# Side-chain replacements in a minibinder for RsfS

The target is the ribosomal silencing factor RsfS, a protein that keeps ribosomal subunits from joining.

Target sequence: MAIAGKELAIACARAAEEIQAEDICVLDLTGVSTLTDFMVVCSGTSLPHLKAVMRDVEKDVIEKFATSPAQAEGGSDSRWMVLDYIDVMVHVMHQELRDLYGLEDLWAEGKEVEWQDTAE

The starting design is a helical minibinder of 94 residues: SLEEVIRELERAAAASAGSPDIRRRLERAIRIFREIRAIVESGLSRKEKAERVMERQEELEPDAAEARKRPDLRELLRLIKRAIFYAYKEIFER

The site on RsfS spans a loop from V32 to D37, a strand surface that includes Q71, E73, W80 and D84, the I86–D87 loop, and a helical patch around L97, L100, Y101 and L106. All structures and binding outcomes here are predictions, with no experiment behind them. Replacements always refer to binder residues.

## R46F and R68L

With R46F and R68L, the predicted association with the target deteriorates sharply. The model cannot place the binder reliably.

R46, in helix 3, only grazes target L100. R68, in helix 4, forms salt bridges with target D37 and D87, hydrogen-bonds to the T34 backbone and rests against T36. Leucine cannot supply those polar interactions, making R68L the likelier cause, though neither replacement is tested alone.

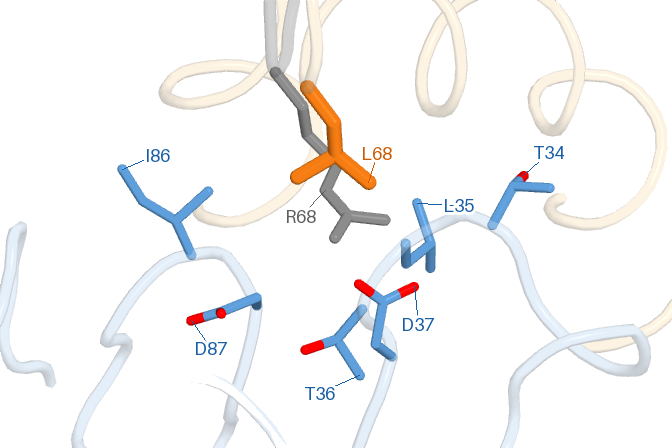
R68L beside target T34, D37 and D87, with the old side chain in gray, the new one in orange and target residues in blue. Here and below, any dashes link polar atoms that lie close in one sampled model; the text follows the consensus of the predictions, so the two can differ.

## K81L and F92W

Next to the best design so far, still the starting one, the K81L and F92W variant is predicted to bind far worse. No dependable pose emerges.

Both positions lie in helix 5. K81 pairs with target D84, hydrogen-bonds to the backbones of L35 and I86, and lies against L35 and M89. Leucine keeps the hydrocarbon character but lacks the charged tip. F92 meets target L100 and Y101, where tryptophan may be too bulky. Either could be responsible.

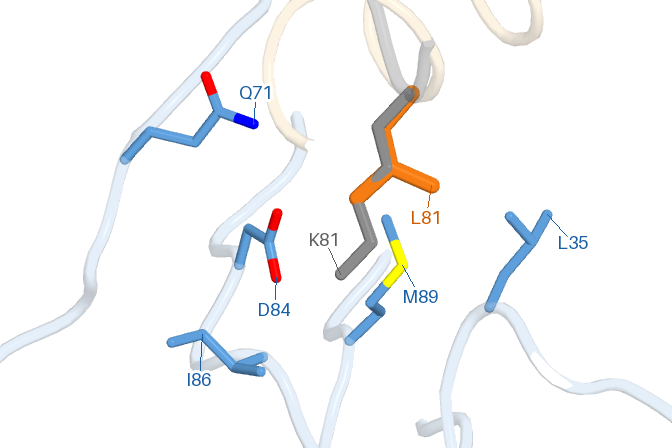
K81L near target L35, D84, I86 and M89, with the variant laid onto the earlier design's pose.

## E3S

Per the model, E3S probably leaves recognition of the target intact. Neither glutamate nor serine makes a lasting target contact from this helix 1 position, which fits the neutral result. The replacement is not kept.

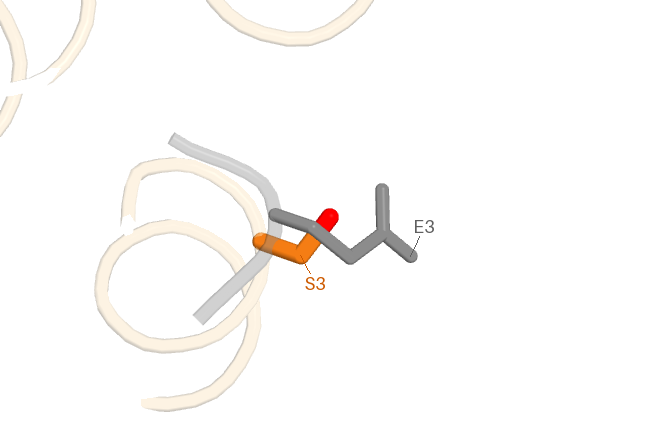
E3S, with no target residue close enough to be drawn.

## R74S

Introducing R74S keeps the binder's predicted affinity about the same. Position 74 is in helix 5, but neither side chain engages the target consistently, so the arginine appears dispensable here. The starting design remains the best so far.

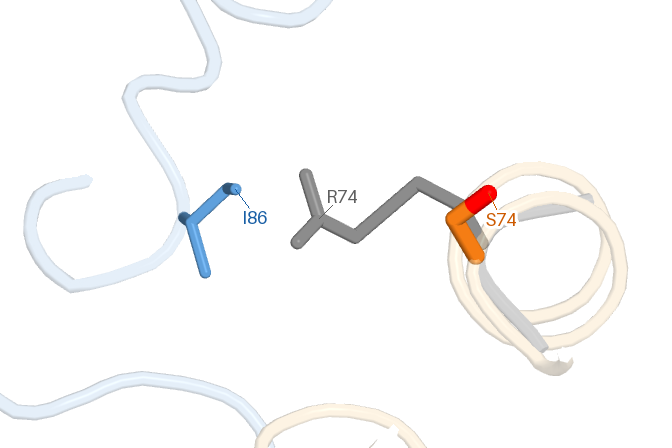
R74S with target I86 nearby.

## A64T and Y88E

Two replacements are made, A64T and Y88E, and the predicted outcome for binding is an improvement.

In helix 4, A64 only brushes target T34 and L35. T64 settles against L35 and T36, hydrogen-bonds to D37 and makes a backbone-to-backbone hydrogen bond with T34. Threonine offers both a methyl group and a hydroxyl, which suits a loop mixing nonpolar and acidic residues. In helix 5, Y88 lies against target W80 and Y101, while E88 keeps the W80 contact and hydrogen-bonds to Y101.

The surroundings also shift: binder E61 and R68 lose their hydrogen bonds to target T34, and binder M54 reaches target W107. The credit cannot be divided between the replacements, and both are carried forward.

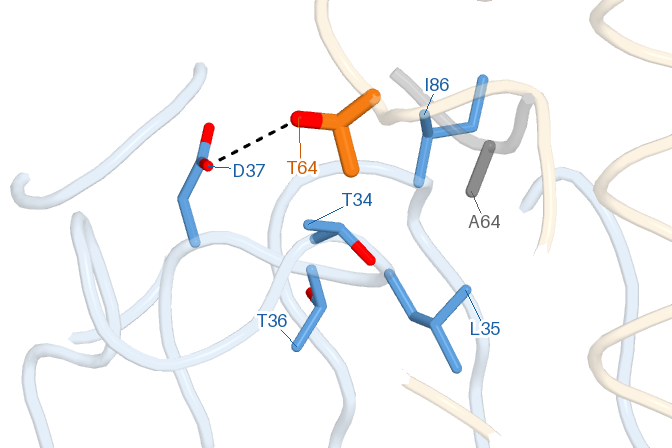
A64T beside target T34, L35, T36 and D37, with the old binder laid onto the new pose.

## R78I

With R78I, the modelled association with the target improves. R78, in helix 5, rests on target Q71 and makes a backbone hydrogen bond with it. Isoleucine stays against Q71 and adds contact with target I86. A compact, branched hydrocarbon plausibly suits that nonpolar neighbor better than a long, charged chain does. R78I joins the best design so far.

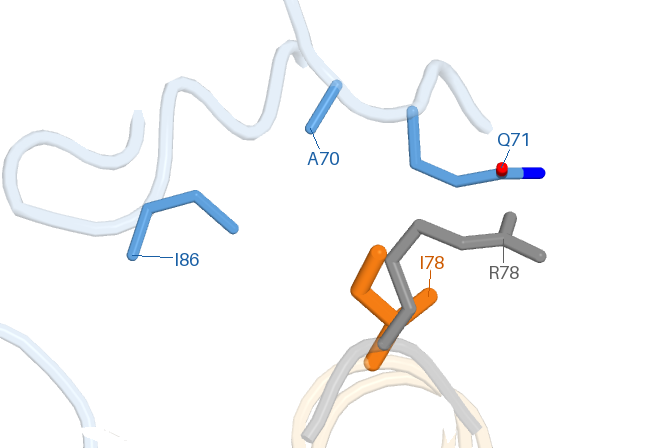
R78I among target A70, Q71 and I86.

## Y86R and F92M

Next to the best design so far, the Y86R and F92M variant is expected to bind better.

Both positions are in helix 5. Binder Y86 touches and hydrogen-bonds to target E73, and arginine turns this into a salt bridge. F92 contacts target L100 and Y101, while methionine also reaches W80 and L97, perhaps because a flexible chain follows the patch more closely than a rigid ring. Binder A50 and E51 gain contact with target L106 as well. Either replacement could account for the gain, and both are kept.

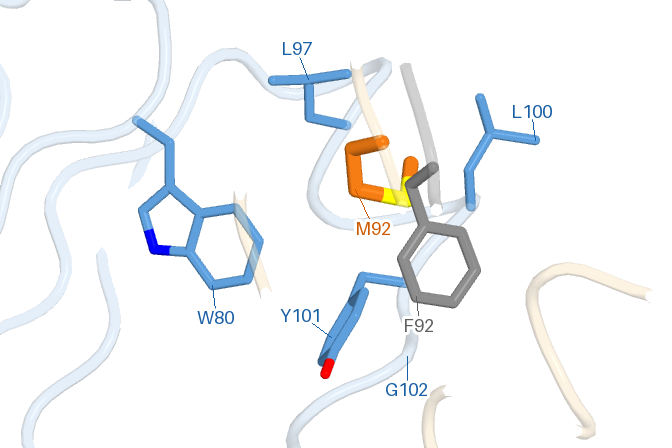
F92M against target W80, L97, L100 and Y101.

## P62A

Per the model, P62A probably impairs recognition of the target. P62, in the loop before helix 4, only skims target T34 and L35, and alanine makes no lasting contact. Elsewhere, binder A50 and E51 lose target L106, while binder T64 and A65 gain contacts with T34. Proline restricts the backbone, so its role may be to shape the loop. It stays.

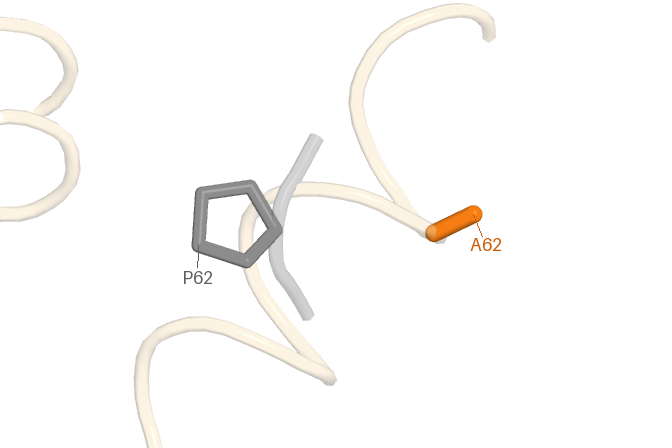
P62A, with the old binder laid onto the new pose and no target residue close enough to be drawn.

## K81D

Introducing K81D greatly lowers the predicted affinity, and the model finds no convincing complex. Aspartate puts a short, negative side chain near target D84. It can neither form the salt bridge nor donate lysine's hydrogen bonds to the L35 and I86 backbones. Because this replacement is made alone, it shows directly that the prediction is sensitive to position 81.

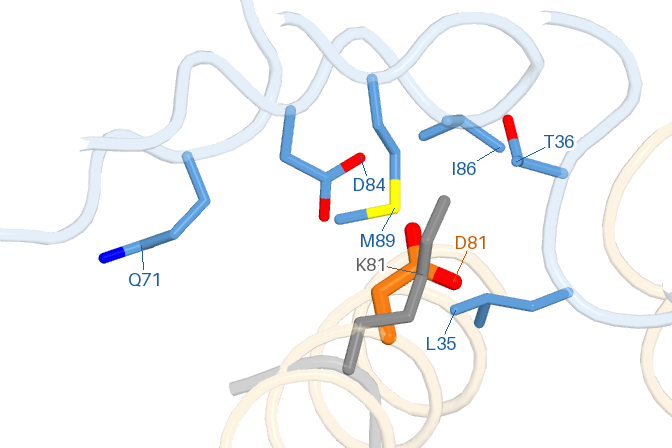
K81D near target L35, D84, I86 and M89.

## T64I and R74I

The binder receives T64I and R74I, and the predicted outcome for binding is a steep decline.

I64 touches target T34 and L35 but loses the T36 contact and the hydrogen bonds to D37 and the T34 backbone. Binder R74 by now grazes target A70 and I86, and I74 sits against I86. Farther away, binder A50 and E51 lose the target's helical patch.

Since R74S was neutral earlier, suspicion falls on T64I. Isoleucine is branched like threonine but larger, and has no hydroxyl for target D37. The paired test leaves this an inference.

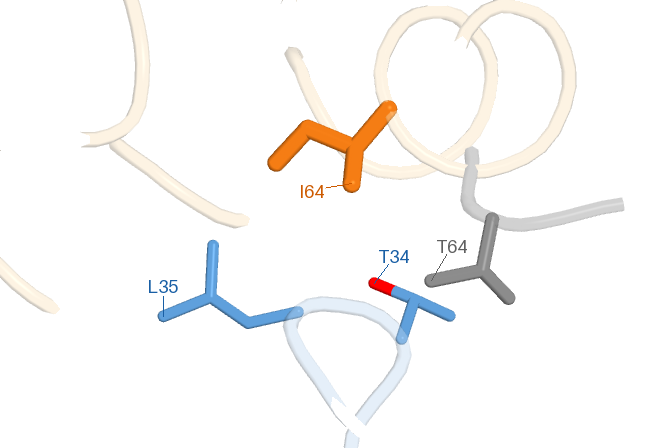
T64I beside target T34 and L35, with the old binder laid onto the new pose.

## A50D and R82Y

With A50D and R82Y, the computed association deteriorates severely, leaving no trustworthy pose.

A50, in helix 3, sits against target Y101 and L106, an unwelcoming place for a carboxylate. R82, in helix 5, forms a salt bridge with target E73 and a hydrogen bond with Q71, and tyrosine removes its charge. Both are plausible liabilities, and this variant cannot separate them.

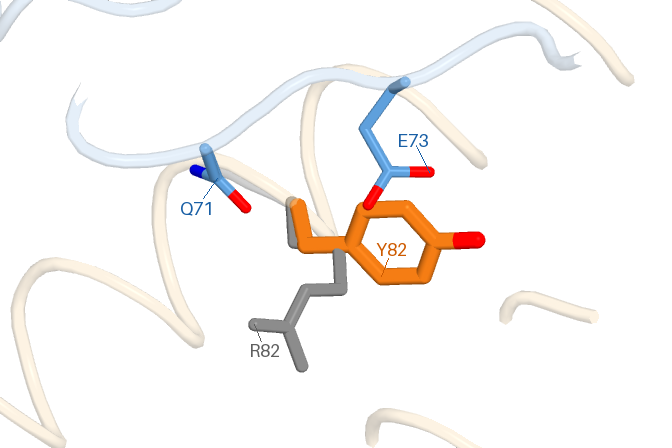
R82Y near target Q71 and E73, with the variant laid onto the earlier design's pose.

## E88D

Next to the best design so far, the E88D variant is predicted to bind worse. In that design E88 rests against target W80 and Y101, now without its hydrogen bond. The shorter aspartate keeps both contacts and hydrogen-bonds to Y101, while binder Q57 loses target W107. The local contacts do not explain the decline, and an added hydrogen bond is evidently no guarantee of a gain.

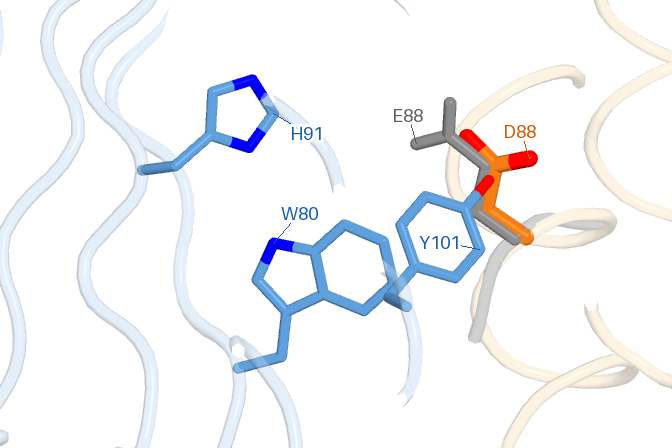
E88D beside target W80, H91 and Y101.

## D63Y and M92I

Per the model, D63Y with M92I probably impairs recognition of the target severely.

D63, in the loop before helix 4, touches target T34, a contact tyrosine does not maintain. I92 meets the same target residues as methionine: W80, L97, L100 and Y101. Binder E51 loses target L106 and binder Q57 loses L35 and W107, although helix 4 gains some contacts. A changed loop or a stiffer side chain at 92 could shift the binder, but the contacts do not settle which.

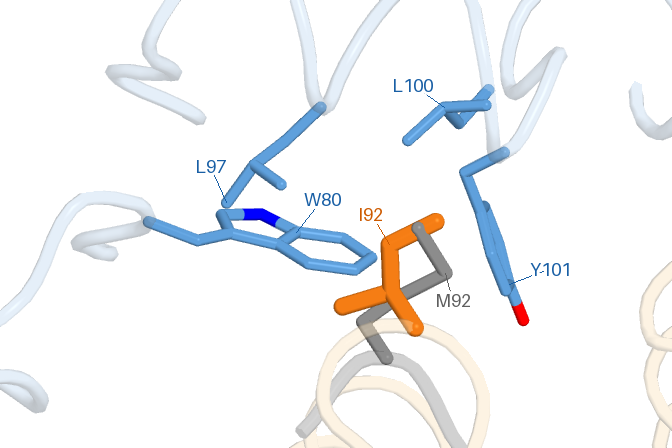
M92I against target W80, L97, L100 and Y101.

## A50I and M54K

Introducing A50I and M54K keeps the predicted affinity roughly level.

In helix 3, A50 contacts target Y101 and L106, while I50 only brushes Y101, E104 and D105. M54 lies against target L106 and W107, while K54 instead forms a salt bridge with D105. Binder R46 also gains target L100 and E104. The new interactions may offset the lost nonpolar ones, suggesting that this edge has more than one workable arrangement. Neither replacement is kept.

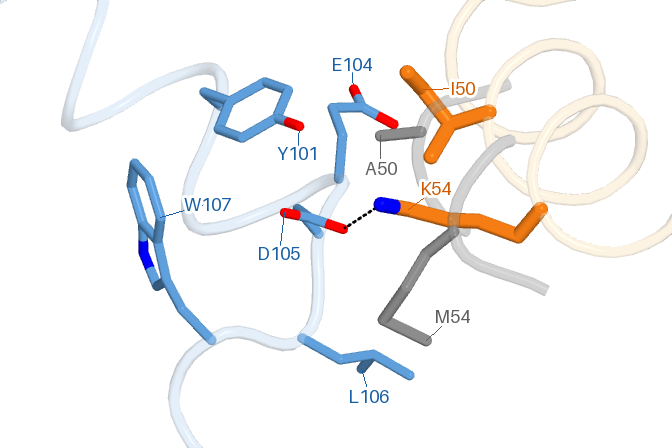
A50I and M54K near target Y101, E104, D105, L106 and W107.

## K81V and M92L

The next replacements are K81V and M92L, and the predicted outcome for binding is a large decline. The binder has no credible placement.

Valine is short and uncharged, so it cannot reproduce lysine's bonds to target D84 and the nearby backbone. That fits the results with leucine and aspartate at 81. Leucine at 92 remains nonpolar for the patch around target L100, but its own effect cannot be read from this pair.

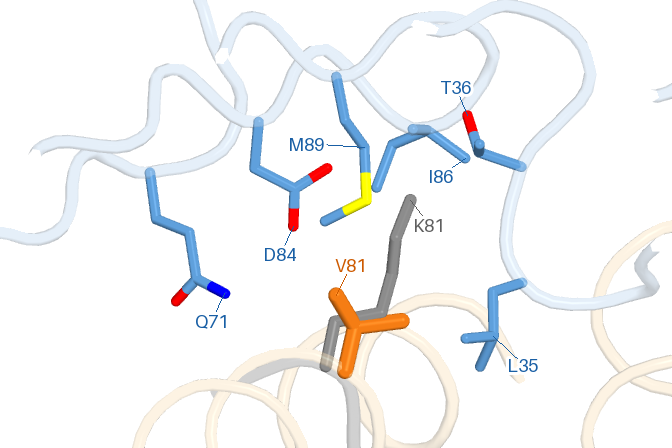
K81V near target L35, D84, I86 and M89.

## R68V and R74A

With R68V and R74A, the modelled association deteriorates drastically, and the pose becomes uncertain.

In the best design so far, R68 retains its salt bridge with target D37, which valine cannot form. R74 has only glancing contact with target A70 and I86. The neutral R74S result and the earlier loss with R68L both point toward position 68, although it is never changed alone.

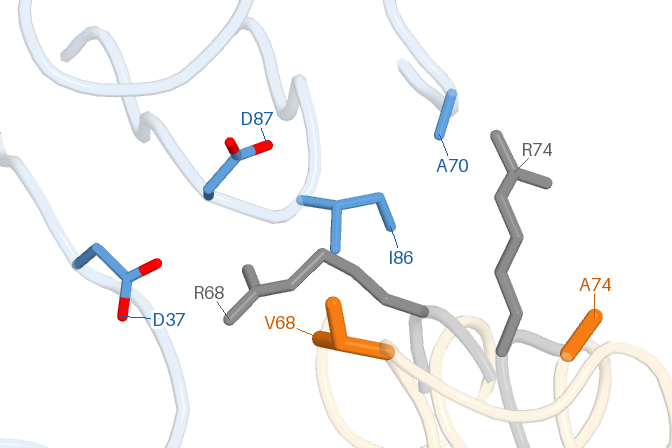
R68V and R74A near target D37, A70, I86 and D87, with the variant laid onto the earlier design's pose.

## K89G

Next to the best design so far, the K89G variant is expected to bind far worse, with no reliable pose. Binder K89 only just reaches target G74, S78 and W80, so its contacts do not explain so large a loss. Glycine favors helices poorly and may loosen the part of helix 5 that presents F85, E88 and M92.

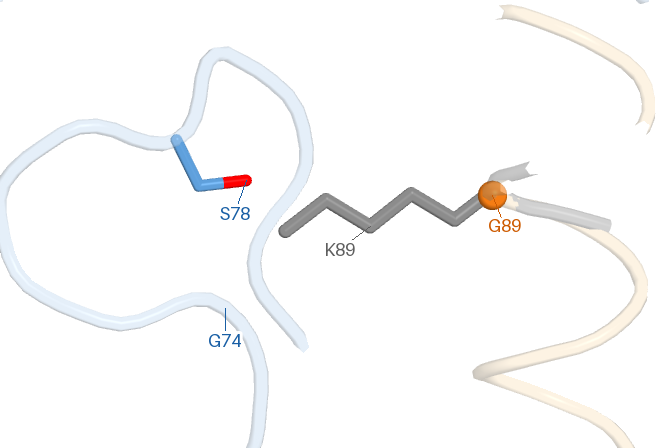
K89G near target G74 and S78, with the variant laid onto the earlier design's pose.

## The resulting design

The best design overall carries A64T, R78I, Y86R, Y88E and F92M. It is predicted to bind far better than the starting design, and the model is confident of its interface.

Final sequence: SLEEVIRELERAAAASAGSPDIRRRLERAIRIFREIRAIVESGLSRKEKAERVMERQEELEPDTAEARKRPDLRELLILIKRAIFRAEKEIMER

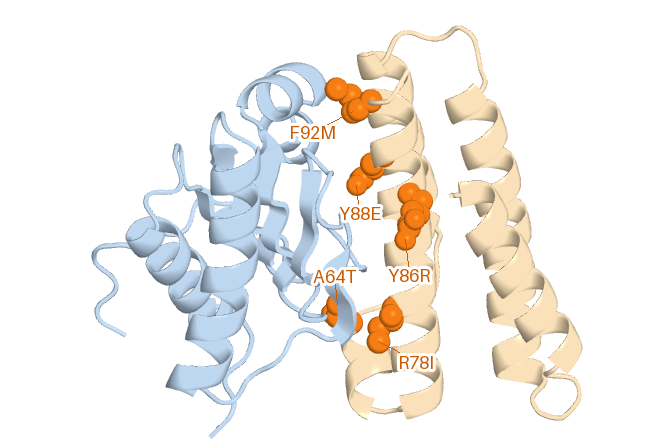
The final complex, with the target in pale blue, the binder in pale orange and the side chains that differ from the start as orange spheres.

## What RsfS wants from a binder

The predictions favor positive side chains facing the target's acidic residues. Binder K81, which meets target D84 and the neighboring backbone, is the best-supported anchor. Binder R68 pairs with target D37, and binder R82 and R86 with target E73, though the evidence for these comes from paired replacements.

At the target's T34–D37 loop, the favored arrangement is a small hydroxyl-bearing threonine at binder position 64, with proline at 62. The nonpolar surfaces suit isoleucine at 78 against target I86, and flexible methionine at 92 among target W80, L97, L100 and Y101. Binder F85 covers target W80 and V82 but is never varied. At 88, glutamate is preferred to aspartate. Helix 3 appears more adaptable, accepting either nonpolar contact with target L106 and W107 or a salt bridge to D105.

The predictions argue against removing the positive charge at binder position 81, and probably at 68, and against trading the threonine at 64 for a nonpolar residue. They also disfavor alanine at 62 and glycine at 89, where residues with little target contact may hold the binder in shape.